# Amino acid replacements in a minibinder against a PadR-family regulator

The target is a bacterial protein containing a PadR transcription regulator N-terminal domain.

Target sequence: MSIDAAGILERKNTDSMTTIKLETKATAMQQEAYWENLVKRSLCRFLLLAQLDKGPLHGYGINQAIKEACQGCCEPTEAMVYSTMKELQDGGYVDCRMEEHQGRQRRVCWLTESGQEAFKAAARVWQRMLPTVQGYVELALYEDK

Starting binder sequence: GYNLNLLFISPSGKEQPVTIDASSPEEVRKQAFASLREVAKKFDLGDEETLELLEALISEIKKYFKDRGLEEDYKEVMQSMYDSMPDDEFLNN

Predicted structure:
């Protein structure tokens, strides 16, 4: 315990401990959260490829690009974006280098030729799936049964 | 500096306390990754569980900085993560 310059007892910022629990309980499929999580995981690679196709991105700009792309729908976590970027780099789909940006060295990342091919391949799969998905959404939510 | 006291709890109930006591965003990143490796080893976590742990850890770090009005410092933590990405091998053990 200590007293600050104003004579008020000041709590140490280390007095409490934050708990991080790994969950074992599966989310039920009836919950939208179950499906939102699957969508996040399915789209993170595709959205990253799509944003990098628009041009190189650095550090936190990668997270900003994904946030803007998602527009409030199924946004991947920042940790998921990071781990996916590492996976893409390890696989040869993304390349990065240190560059000066606003007076500071920052790692800038770009699609490789393989990454561009991967983006087009993924887009072709989505192109085939979108009409089917839309049709079943209409059946489930908007058509009388 | 930055001071986070964390308690990790495994699905089986194992507990591991961790302290991040850092003077810079880069050091927050270094200590966070060192802690993640230590906990993953002690809990004998697989790759998927380790990624879940990373997600939880980053979420708490983000909250810590947001609660203190230090969002720009949090952005620097994430920048440091991307800057060190080729050298971070904890996900590829």
């Amino acid at each position: 315990m200590s007293i600050d310059a104003a004579g008020i007892l000041e709590r140490k910022n280390t007095d409490s401990m934050t708990t991080i629990k790994l969950e074992t309980k599966a989310t039920a499929m009836q919950q939208e959260a179950y499906w939102e999580n699957l969508v996040k995981r399915s789209l993170c690679r595709f959205l990253l490829l799509a944003q990098l196709d628009k041009g190189p991105l650095h550090g936190y700009g990668i997270n900003q690009a994904i946030k803007e792309a998602c527009q409030g729908c199924c946004e991947p976590t920042e940790a998921m974006v990071y781990s996916t970027m590492k996976e893409l780099q390890d696989g040869g789909y993304v390349d990065c280098r240190m560059e000066e940006h606003q007076g500071r060295q920052r790692r800038v990342c770009w699609l490789t030729e393989s990454g561009q091919e991967a983006f087009k391949a993924a887009a072709r799969v989505w192109q085939r799936m979108l009409p089917t998905v839309q049709g079943y959404v209409e059946l489930a939510l908007y058509e009388d049964k | 500096g930055y001071n986070l006291n964390l308690l990790f709890i495994s699905p089986s109930g194992k507990e591991q306390p961790v302290t991040i006591d850092a003077s810079s965003p880069e050091e927050v990143r270094k200590q966070a990754f060192a802690s993640l490796r230590e906990v993953a080893k002690k809990f004998d976590l697989g790759d998927e569980e380790t990624l879940e742990l990373l997600e939880a850890l980053i979420s708490e770090i983000k909250k810590y900085f947001k609660d203190r009005g230090l969002e720009e410092d949090y952005k620097e933590v994430m920048q440091s993560m991307y800057d060190s990405m080729p050298d971070d091998e904890f996900l590829n053990n």

All structures and effects described here come from computation, not from experimental measurement.

## Design 1: N3H/E76Q/Y82Q/L91V

The starting binder is the first incumbent, the design to beat. Its Tyr82, in helix 3, lies against target Gly59, Ile62, Asn63, Tyr82 and Met85 and hydrogen-bonds to Asn63. Binder Glu76 forms a salt bridge with target Arg104, Leu91 touches target Tyr82 and Ser83, and Asn3 has no steady partner.

Predicted binding is sharply reduced, and the binder cannot be placed reliably. Losing the well-surrounded tyrosine ring is a plausible cause, though the replacements are not tested separately.

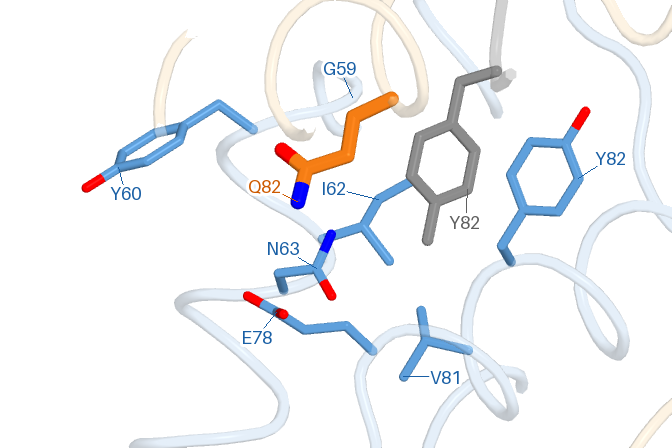
Y82Q near target Gly59, Ile62, Asn63 and Tyr82, with the old side chain gray, the new one orange and target residues blue. In every panel, a dashed line is a polar contact in that particular model; the discussion ignores those that don't recur across predictions.

## Design 2: L54F/E60N/M81I/D83L

In binder helix 2, Leu54 touches target Ala79 and Glu60 touches target Ile20. In helix 3, Met81 meets target Tyr82, while Asp83 hydrogen-bonds to the backbone of target Arg107.

This is a poorer predicted binder. The earlier packing persists, and Phe54 also reaches target Tyr82. Leu83 gains target Met98, Gln105 and Arg106, but its side chain cannot hydrogen-bond. The extra packing may not make up for that lost bond.

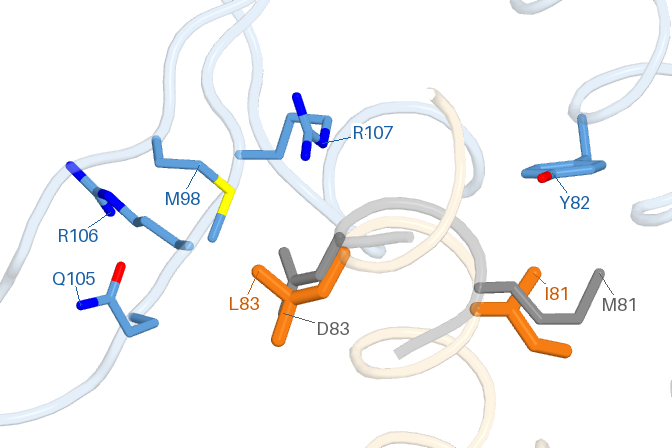
D83L and M81I with target Tyr82, Met98, Arg106 and Arg107.

## Design 3: N3E/F33V/L53Y/M85N

Binder Phe33, in helix 1, contacts target Tyr82, and Leu53 contacts target Leu22. Binder Met85 lies among target Tyr82, Met85, Lys86 and Gln89. Asn3 is unengaged.

The combination greatly reduces predicted binding. Glu3 finds no partner and Tyr53 adds target Ile20, but Val33 loses contact and Asn85 only grazes the target. Shorter side chains probably leave target Tyr82 poorly covered.

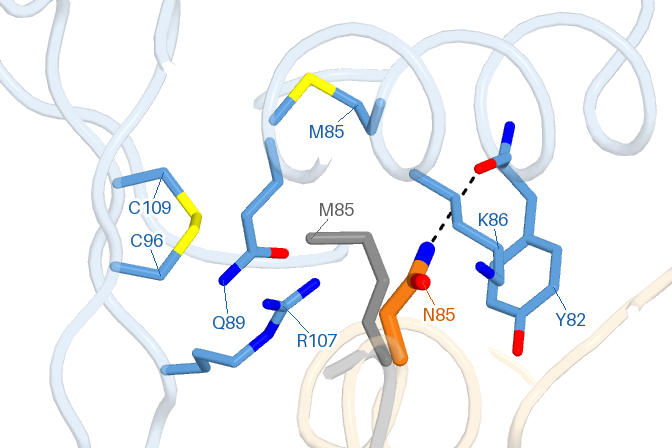
M85N beside target Tyr82, Met85, Lys86 and Gln89.

## Design 4: P17E/F33L/M85L/L91A

Pro17, in binder strand 2, skims target Met17. Binder Phe33, Met85 and Leu91 all converge on target Tyr82.

Predicted binding is much reduced. Glu17 now rests on target Met17 and Leu33 still reaches the tyrosine, but Ala91 loses contact and Leu85 misses target Gln89. Branched leucine may fit this site less well than flexible methionine, despite their similar hydrophobicity.

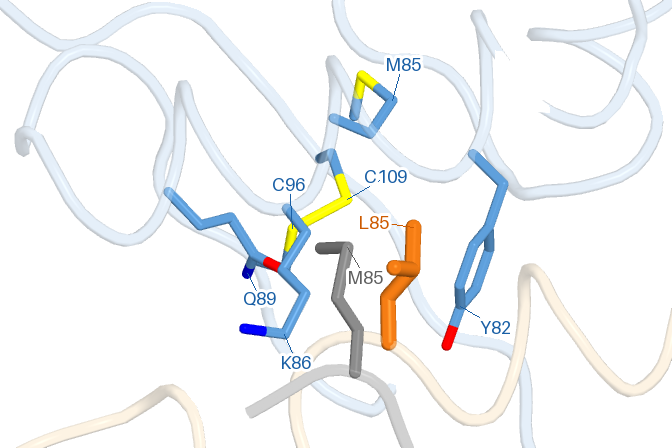
M85L facing target Tyr82, Met85, Lys86 and Gln89.

## Design 5: F8M/F33Y/I58V/D83L

Phe8, in binder strand 1, covers target Ile20, and Ile58, in helix 2, meets target Ala79. Binder Phe33 touches target Tyr82, and Asp83 bonds to the backbone of target Arg107.

The result is a far poorer predicted binder, with no dependable binding arrangement to inspect. Positions 33 and 83 both recur from earlier losses, which makes them suspects without establishing either as the cause.

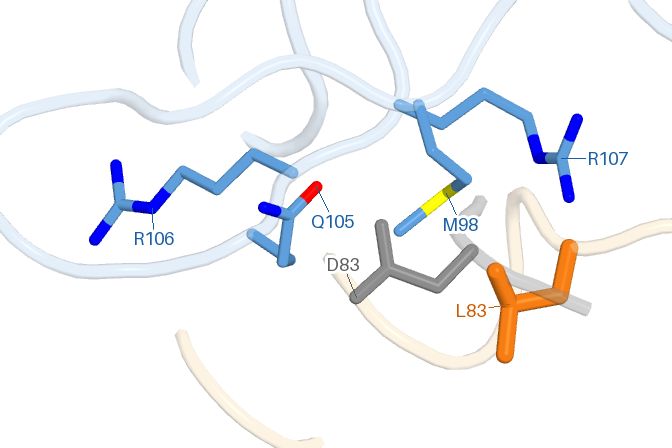
D83L laid onto the incumbent's pose, near target Met98, Gln105, Arg106 and Arg107.

## Design 6: F8L/K63R/Q79D

Binder Phe8 lies on target Ile20, while Lys63 in helix 2 makes no lasting contact. Binder Gln79, in helix 3, leans against target Gly59 and Arg106.

Predicted binding is improved, and this design becomes the incumbent. Leu8 keeps the Ile20 contact and Arg63 stays free. Asp79 hydrogen-bonds to the backbone of target Tyr60. A short side chain accepting a backbone hydrogen bond may steady helix 3, offsetting the lost salt bridge between binder Glu76 and target Arg104.

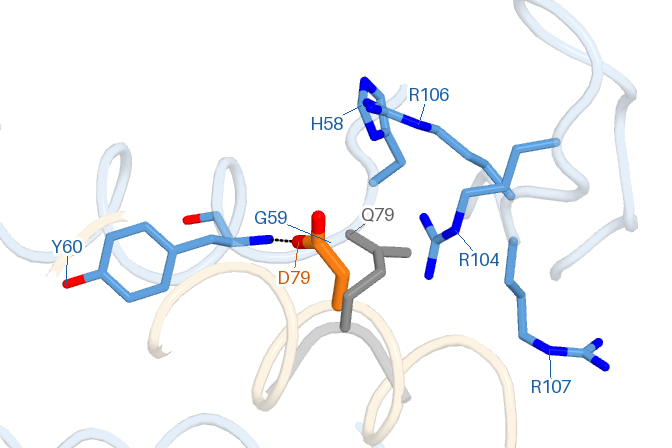
Q79D near target Gly59, Tyr60 and Arg106.

## Design 7: L7V/L8F/F33L/K75A

Binder Leu7 touches target Met17 and pairs through its backbone with target Thr18 and Ile20. Binder Leu8, Phe33 and Lys75 contact target Ile20, Tyr82 and Tyr60, respectively.

Relative to design 6, predicted binding is reduced. Val7, Phe8 and Ala75 retain their partners, whereas Leu33 no longer holds target Tyr82. Loss of the aromatic contact is a reasonable explanation.

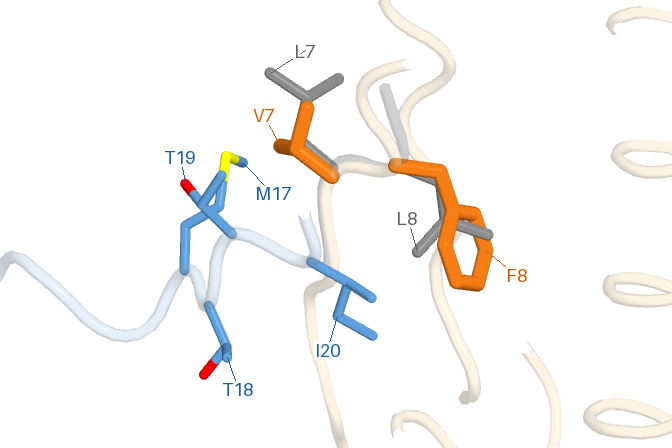
L7V and L8F along target Met17, Thr18, Thr19 and Ile20.

## Design 8: L8F/E55Q/M78W/D79T

Binder Leu8 touches target Ile20, and Glu55 in helix 2 sits against target Thr77 and Ala79. In helix 3, Met78 contacts the target's Tyr60 while Asp79 bonds to its backbone.

This makes a much poorer predicted binder. Phe8 keeps its contact, and Gln55 adds hydrogen bonds to target Thr77, Glu78 and Ala79. However, Trp78 scarcely engages Tyr60, Thr79 trades its backbone bond for contact with target Arg106, and binder Tyr82 loses its bond to target Asn63. Disruption along helix 3 probably outweighs the gains.

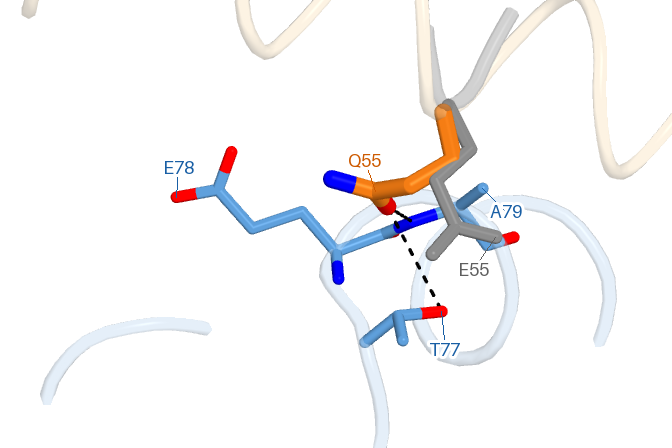
E55Q beside target Thr77, Glu78 and Ala79.

## Design 9: L8Y/Y82R/L91Q/N92S

Binder Leu8 meets target Ile20, and binder Tyr82 fills the site around target Ile62 and Asn63. In the binder's tail, Leu91 brushes target Tyr82, and Asn92 brushes target Lys86 and Asp90.

Predicted binding is strongly reduced. The pose shifts, leaving Tyr8, Gln91 and Ser92 without steady partners. Arg82 keeps target Gly59 and forms a salt bridge with target Glu78, apparently a poor substitute for the ring's broad packing.

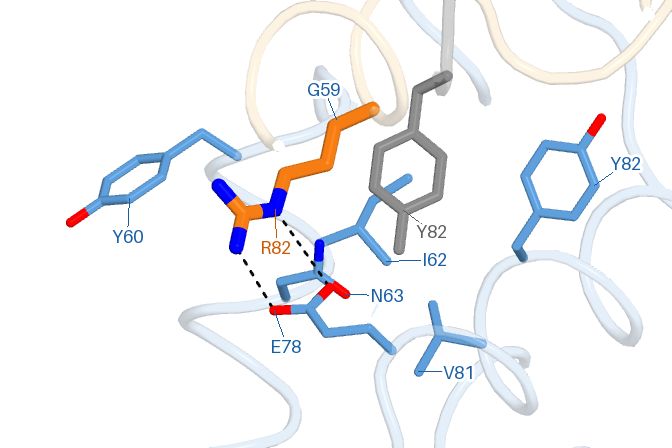
Y82R among target Gly59, Ile62, Asn63, Glu78 and Tyr82.

## Design 10: V39T/D47S/L51F/E52N

Binder Val39 in helix 1 and Asp47 in helix 2 have no steady target contacts. Further along helix 2, Leu51 only just reaches target Ser83, and Glu52 only just reaches target Glu23.

A better predicted binder emerges and takes over as the incumbent. Phe51 spreads across target Ala79, Met80 and Ser83, while the other new residues make no steady contact. The larger ring likely covers surface that leucine left open. Removing an acid near target Glu23 may also help.

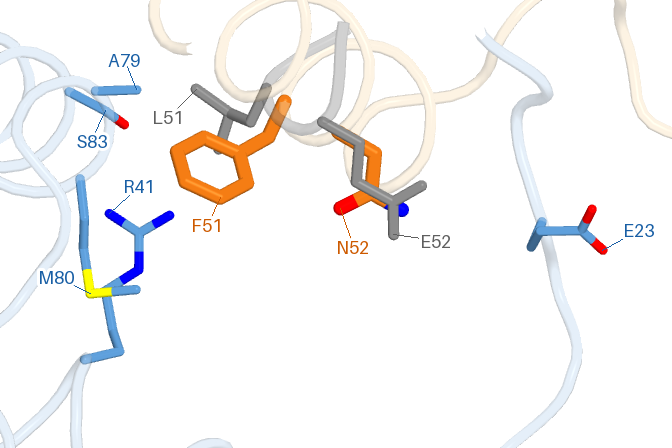
L51F and E52N with target Glu23, Ala79, Met80 and Ser83.

## Design 11: L4M/L8F/D79N/L91A

Binder Leu4 is unengaged, and Leu8 touches target Ile20. Binder Asp79 bonds to the backbone of target Tyr60, and Leu91 contacts target Tyr82 and Ser83.

Predicted binding is essentially unchanged, so design 10 stays. Met4 remains free, Phe8 keeps Ile20, and Ala91 meets target Lys86. Asn79 preserves the backbone bond, suggesting that geometry matters more than charge here. The tolerance of L8F and L91A also makes them less likely causes of earlier losses.

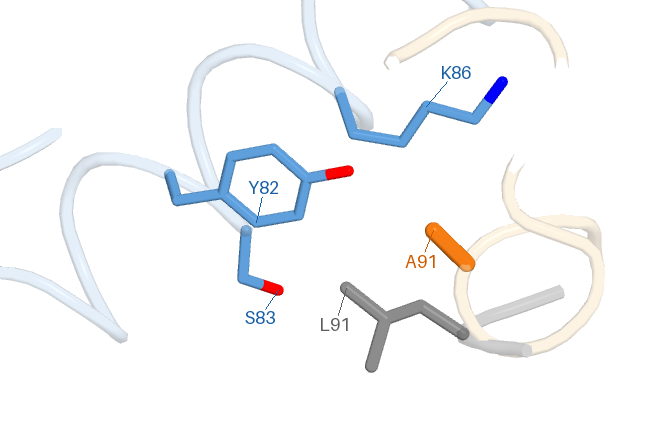
L91A near target Tyr82, Ser83 and Lys86.

## Design 12: L6V/F33A/D83Y/M85L

Binder Leu6 lies on target Thr18 and Ile20, and Phe33 on target Tyr82. Binder Asp83 bonds to target Arg107, while Met85 spans target Tyr82, Met85, Lys86 and Gln89.

Here predicted binding is heavily reduced. Val6 keeps only Ile20, Ala33 loses contact, and Leu85 merely skims Gln89. Tyr83 rests against Arg107 without the hydrogen bonds. Several supports weaken together, so the loss is probably shared.

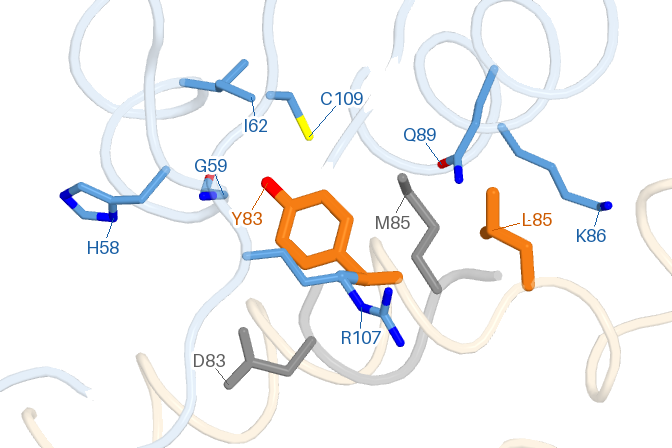
M85L and D83Y near target Lys86, Gln89 and Arg107.

## Design 13: F33M/E55D/A56I/K75Q

Binder Phe33 and Lys75 touch target Tyr82 and Tyr60, respectively. Binder Glu55 hydrogen-bonds to target Thr77 and contacts Ala79, while neighboring Ala56 grazes target Ile20.

The design is a far poorer predicted binder. Yet Met33, Asp55 and Gln75 keep their partners, and Ile56 rests on target Ile8 and Ile20. Elsewhere, binder Leu6 loses target Ile20 and Phe51 loses target Met80. The contacts do not clearly explain so large a drop.

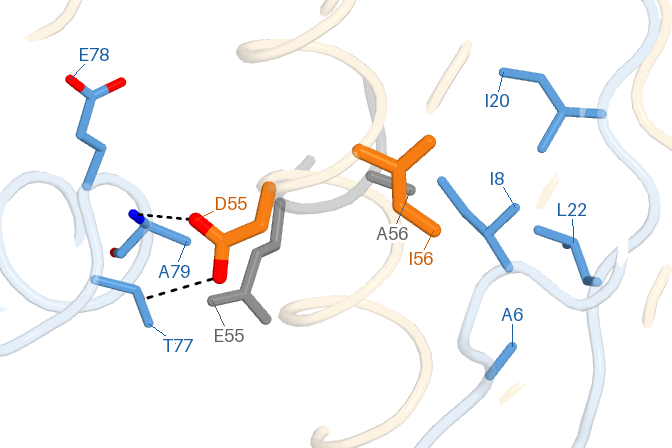
E55D and A56I with target Ile8, Ile20, Thr77 and Ala79.

## Design 14: N5G/L7G/E55D/K62M

Binder Asn5 and Leu7 flank target Met17 and make backbone hydrogen bonds with the target strand. Binder Glu55 bonds to target Thr77, and Lys62 forms a salt bridge with target Glu78.

Predicted binding stays about the same, and the incumbent is kept. Gly5 and Met62 make only marginal contact, but Asp55 retains Thr77 and Gly7 still pairs with target Thr18 and Ile20. Strand pairing here seems to rely mainly on the backbone, and the salt bridge appears dispensable.

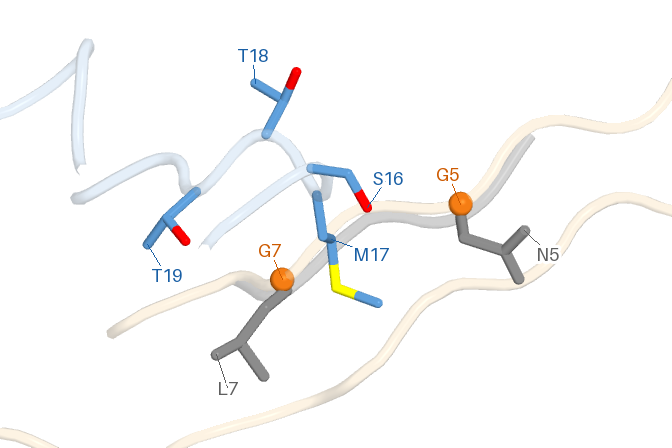
L7G and N5G opposite target Ser16, Met17, Thr18 and Thr19.

## Design 15: L53Y/D79Q/M85Y/D88R

Binder Leu53 touches target Leu22, Asp79 bonds to target Tyr60, and Met85 lies among target Tyr82, Met85, Lys86 and Gln89. Just past helix 3, binder Asp88 hydrogen-bonds to target Tyr82 and contacts Lys86.

Predicted binding is markedly reduced. Tyr53 and Gln79 keep those interactions, but Tyr85 loses target Tyr82 and Met85. Arg88 abandons its partners for a salt bridge with target Asp90. Withdrawal from target Tyr82 is a likely cost.

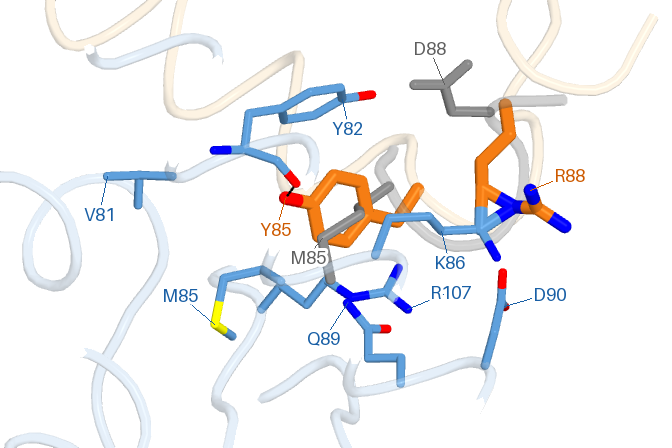
M85Y and D88R near target Tyr82, Lys86, Gln89, Asp90 and Arg107.

## Design 16: L54W/I58T/D79Y/L91Q

Binder Leu54 and Ile58 both contact target Ala79. Binder Asp79 bonds to the backbone of target Tyr60, and Leu91 touches target Tyr82 and Ser83.

The outcome is a much poorer predicted binder whose placement is uncertain. Large rings at 54 and 79 may crowd the interface, but there are no reliable contacts to confirm this.

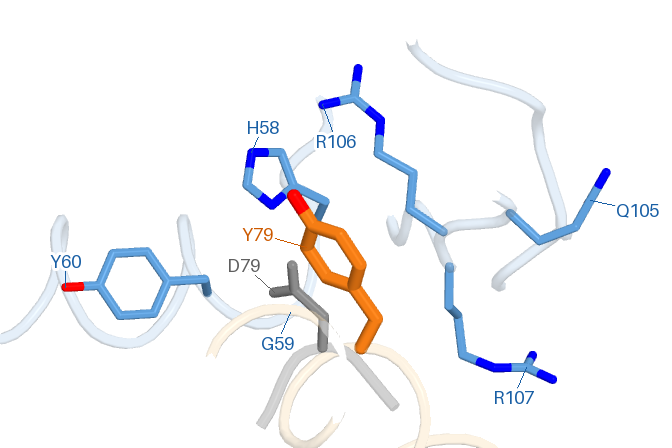
D79Y near target His58, Gly59, Tyr60 and Arg106.

## Design 17: L6F/F51W/E60Y

Binder Leu6 touches target Thr18 and Ile20, and Glu60 also meets Ile20. Binder Phe51 covers target Ala79, Met80 and Ser83.

These larger aromatics greatly reduce predicted binding. Phe6 and Tyr60 both lie on target Thr18 and Ile20, while binder Asn5 loses its strand pairing, perhaps through crowding. Trp51 retains only Ala79, suggesting that phenylalanine is nearer the right size. New salt bridges elsewhere do not compensate.

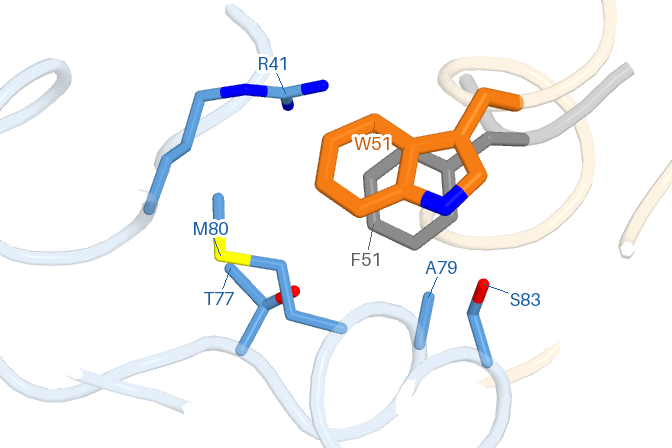
F51W beside target Ala79, Met80 and Ser83.

## Design 18: I58V/D67E/S84H/P86D

Binder Ile58 contacts target Ala79, while Asp67 and Ser84 have no steady partners. Binder Pro86, at the end of helix 3, rests against target Arg107.

Predicted binding is improved, making this the new incumbent. Val58 keeps Ala79, Glu67 remains free, and His84 lightly touches target Tyr82. Asp86 forms a salt bridge with target Arg107 and a hydrogen bond with target Gln89. This charge pairing is the likeliest benefit, although it is not tested alone.

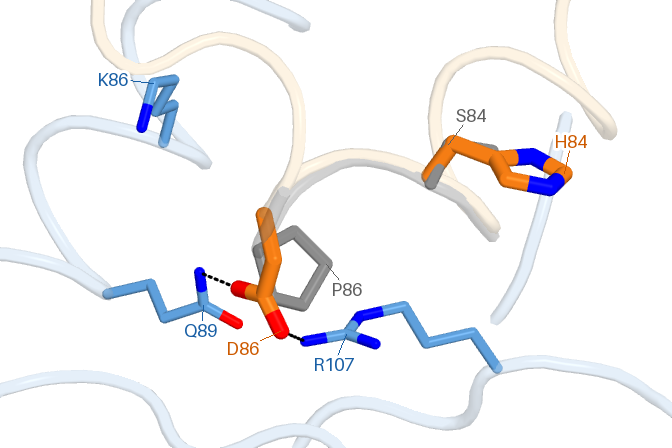
P86D and S84H near target Lys86, Gln89 and Arg107.

## Design 19: D79E/Y82F/M85I

All of these replacements fall in binder helix 3. Asp79 bonds to the backbone of target Tyr60, Tyr82 touches target Ile62 and bonds to Asn63, and Met85 reaches across to target Gln89.

Despite their conservative chemistry, predicted binding is sharply reduced. Glu79 adds bonds to target His58 and Gly59 and a salt bridge with Arg106. Phe82, however, loses Ile62 and lacks the hydroxyl to bond with Asn63, while Ile85 exchanges Gln89 for target Arg107. A precise fit at 82 and 85 appears more valuable than added polar contacts.

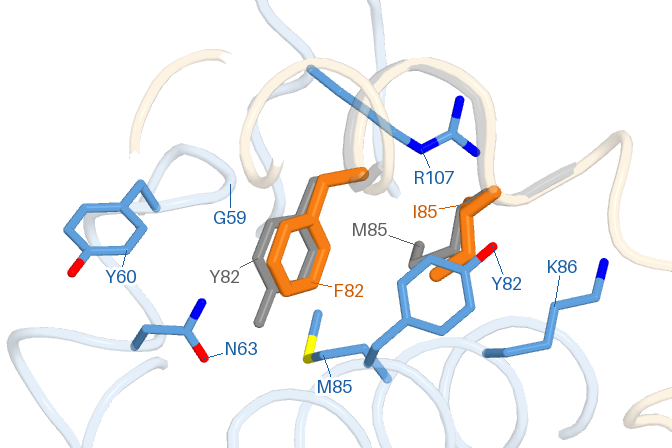
Y82F and M85I among target Gly59, Asn63, Tyr82, Met85 and Lys86.

## The resulting binder

Design 18 is the best overall and a far better predicted binder than the start, with a confidently modelled interface. It carries F8L/K63R/Q79D from design 6, V39T/D47S/L51F/E52N from design 10, and its own I58V/D67E/S84H/P86D.

Final binder sequence: GYNLNLLLISPSGKEQPVTIDASSPEEVRKQAFASLRETAKKFDLGSEETFNLLEALVSEIKRYFKERGLEEDYKEVMDSMYDHMDDDEFLNN

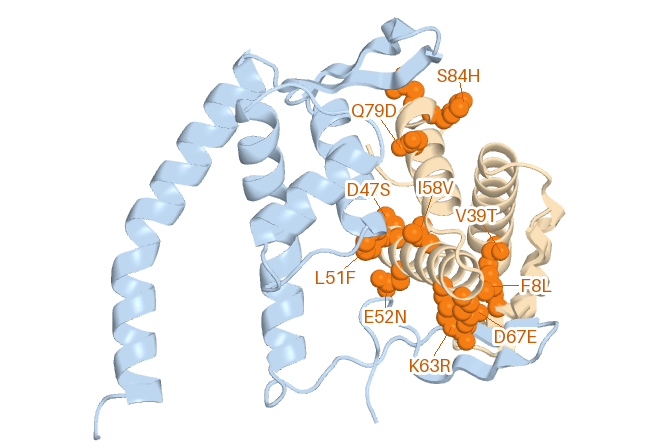
The final complex, with the target pale blue, the binder pale orange and side chains that differ from the start shown as orange spheres.

## What the predictions favor against this target

The predictions favor a binder that pairs its first strand with target Thr18 to Leu22 and lays helices over the surface around target Tyr60, Ala79 and Tyr82. The strand tolerates glycine at binder positions 5 and 7, and either leucine or phenylalanine at 8.

The main side chains to keep are binder Tyr82, whose ring and hydroxyl suit the site at target Ile62 and Asn63, and binder Phe33 and Met85, which enclose target Tyr82. Every design replacing one of them is a poorer predicted binder, though always with other replacements present. Phenylalanine at binder position 51 suits target Ala79, Met80 and Ser83.

Short polar side chains are favored along binder helix 3 and just beyond it: aspartate or asparagine at 79 for the backbone of target Tyr60, aspartate at 83 and 86 for target Arg107, and aspartate at 88 for target Tyr82.

The predictions argue against tryptophan at binder positions 51, 54 and 78, against crowding the strand with extra aromatics at 6 and 60, and against trading well-fitted packing for new salt bridges or hydrogen bonds.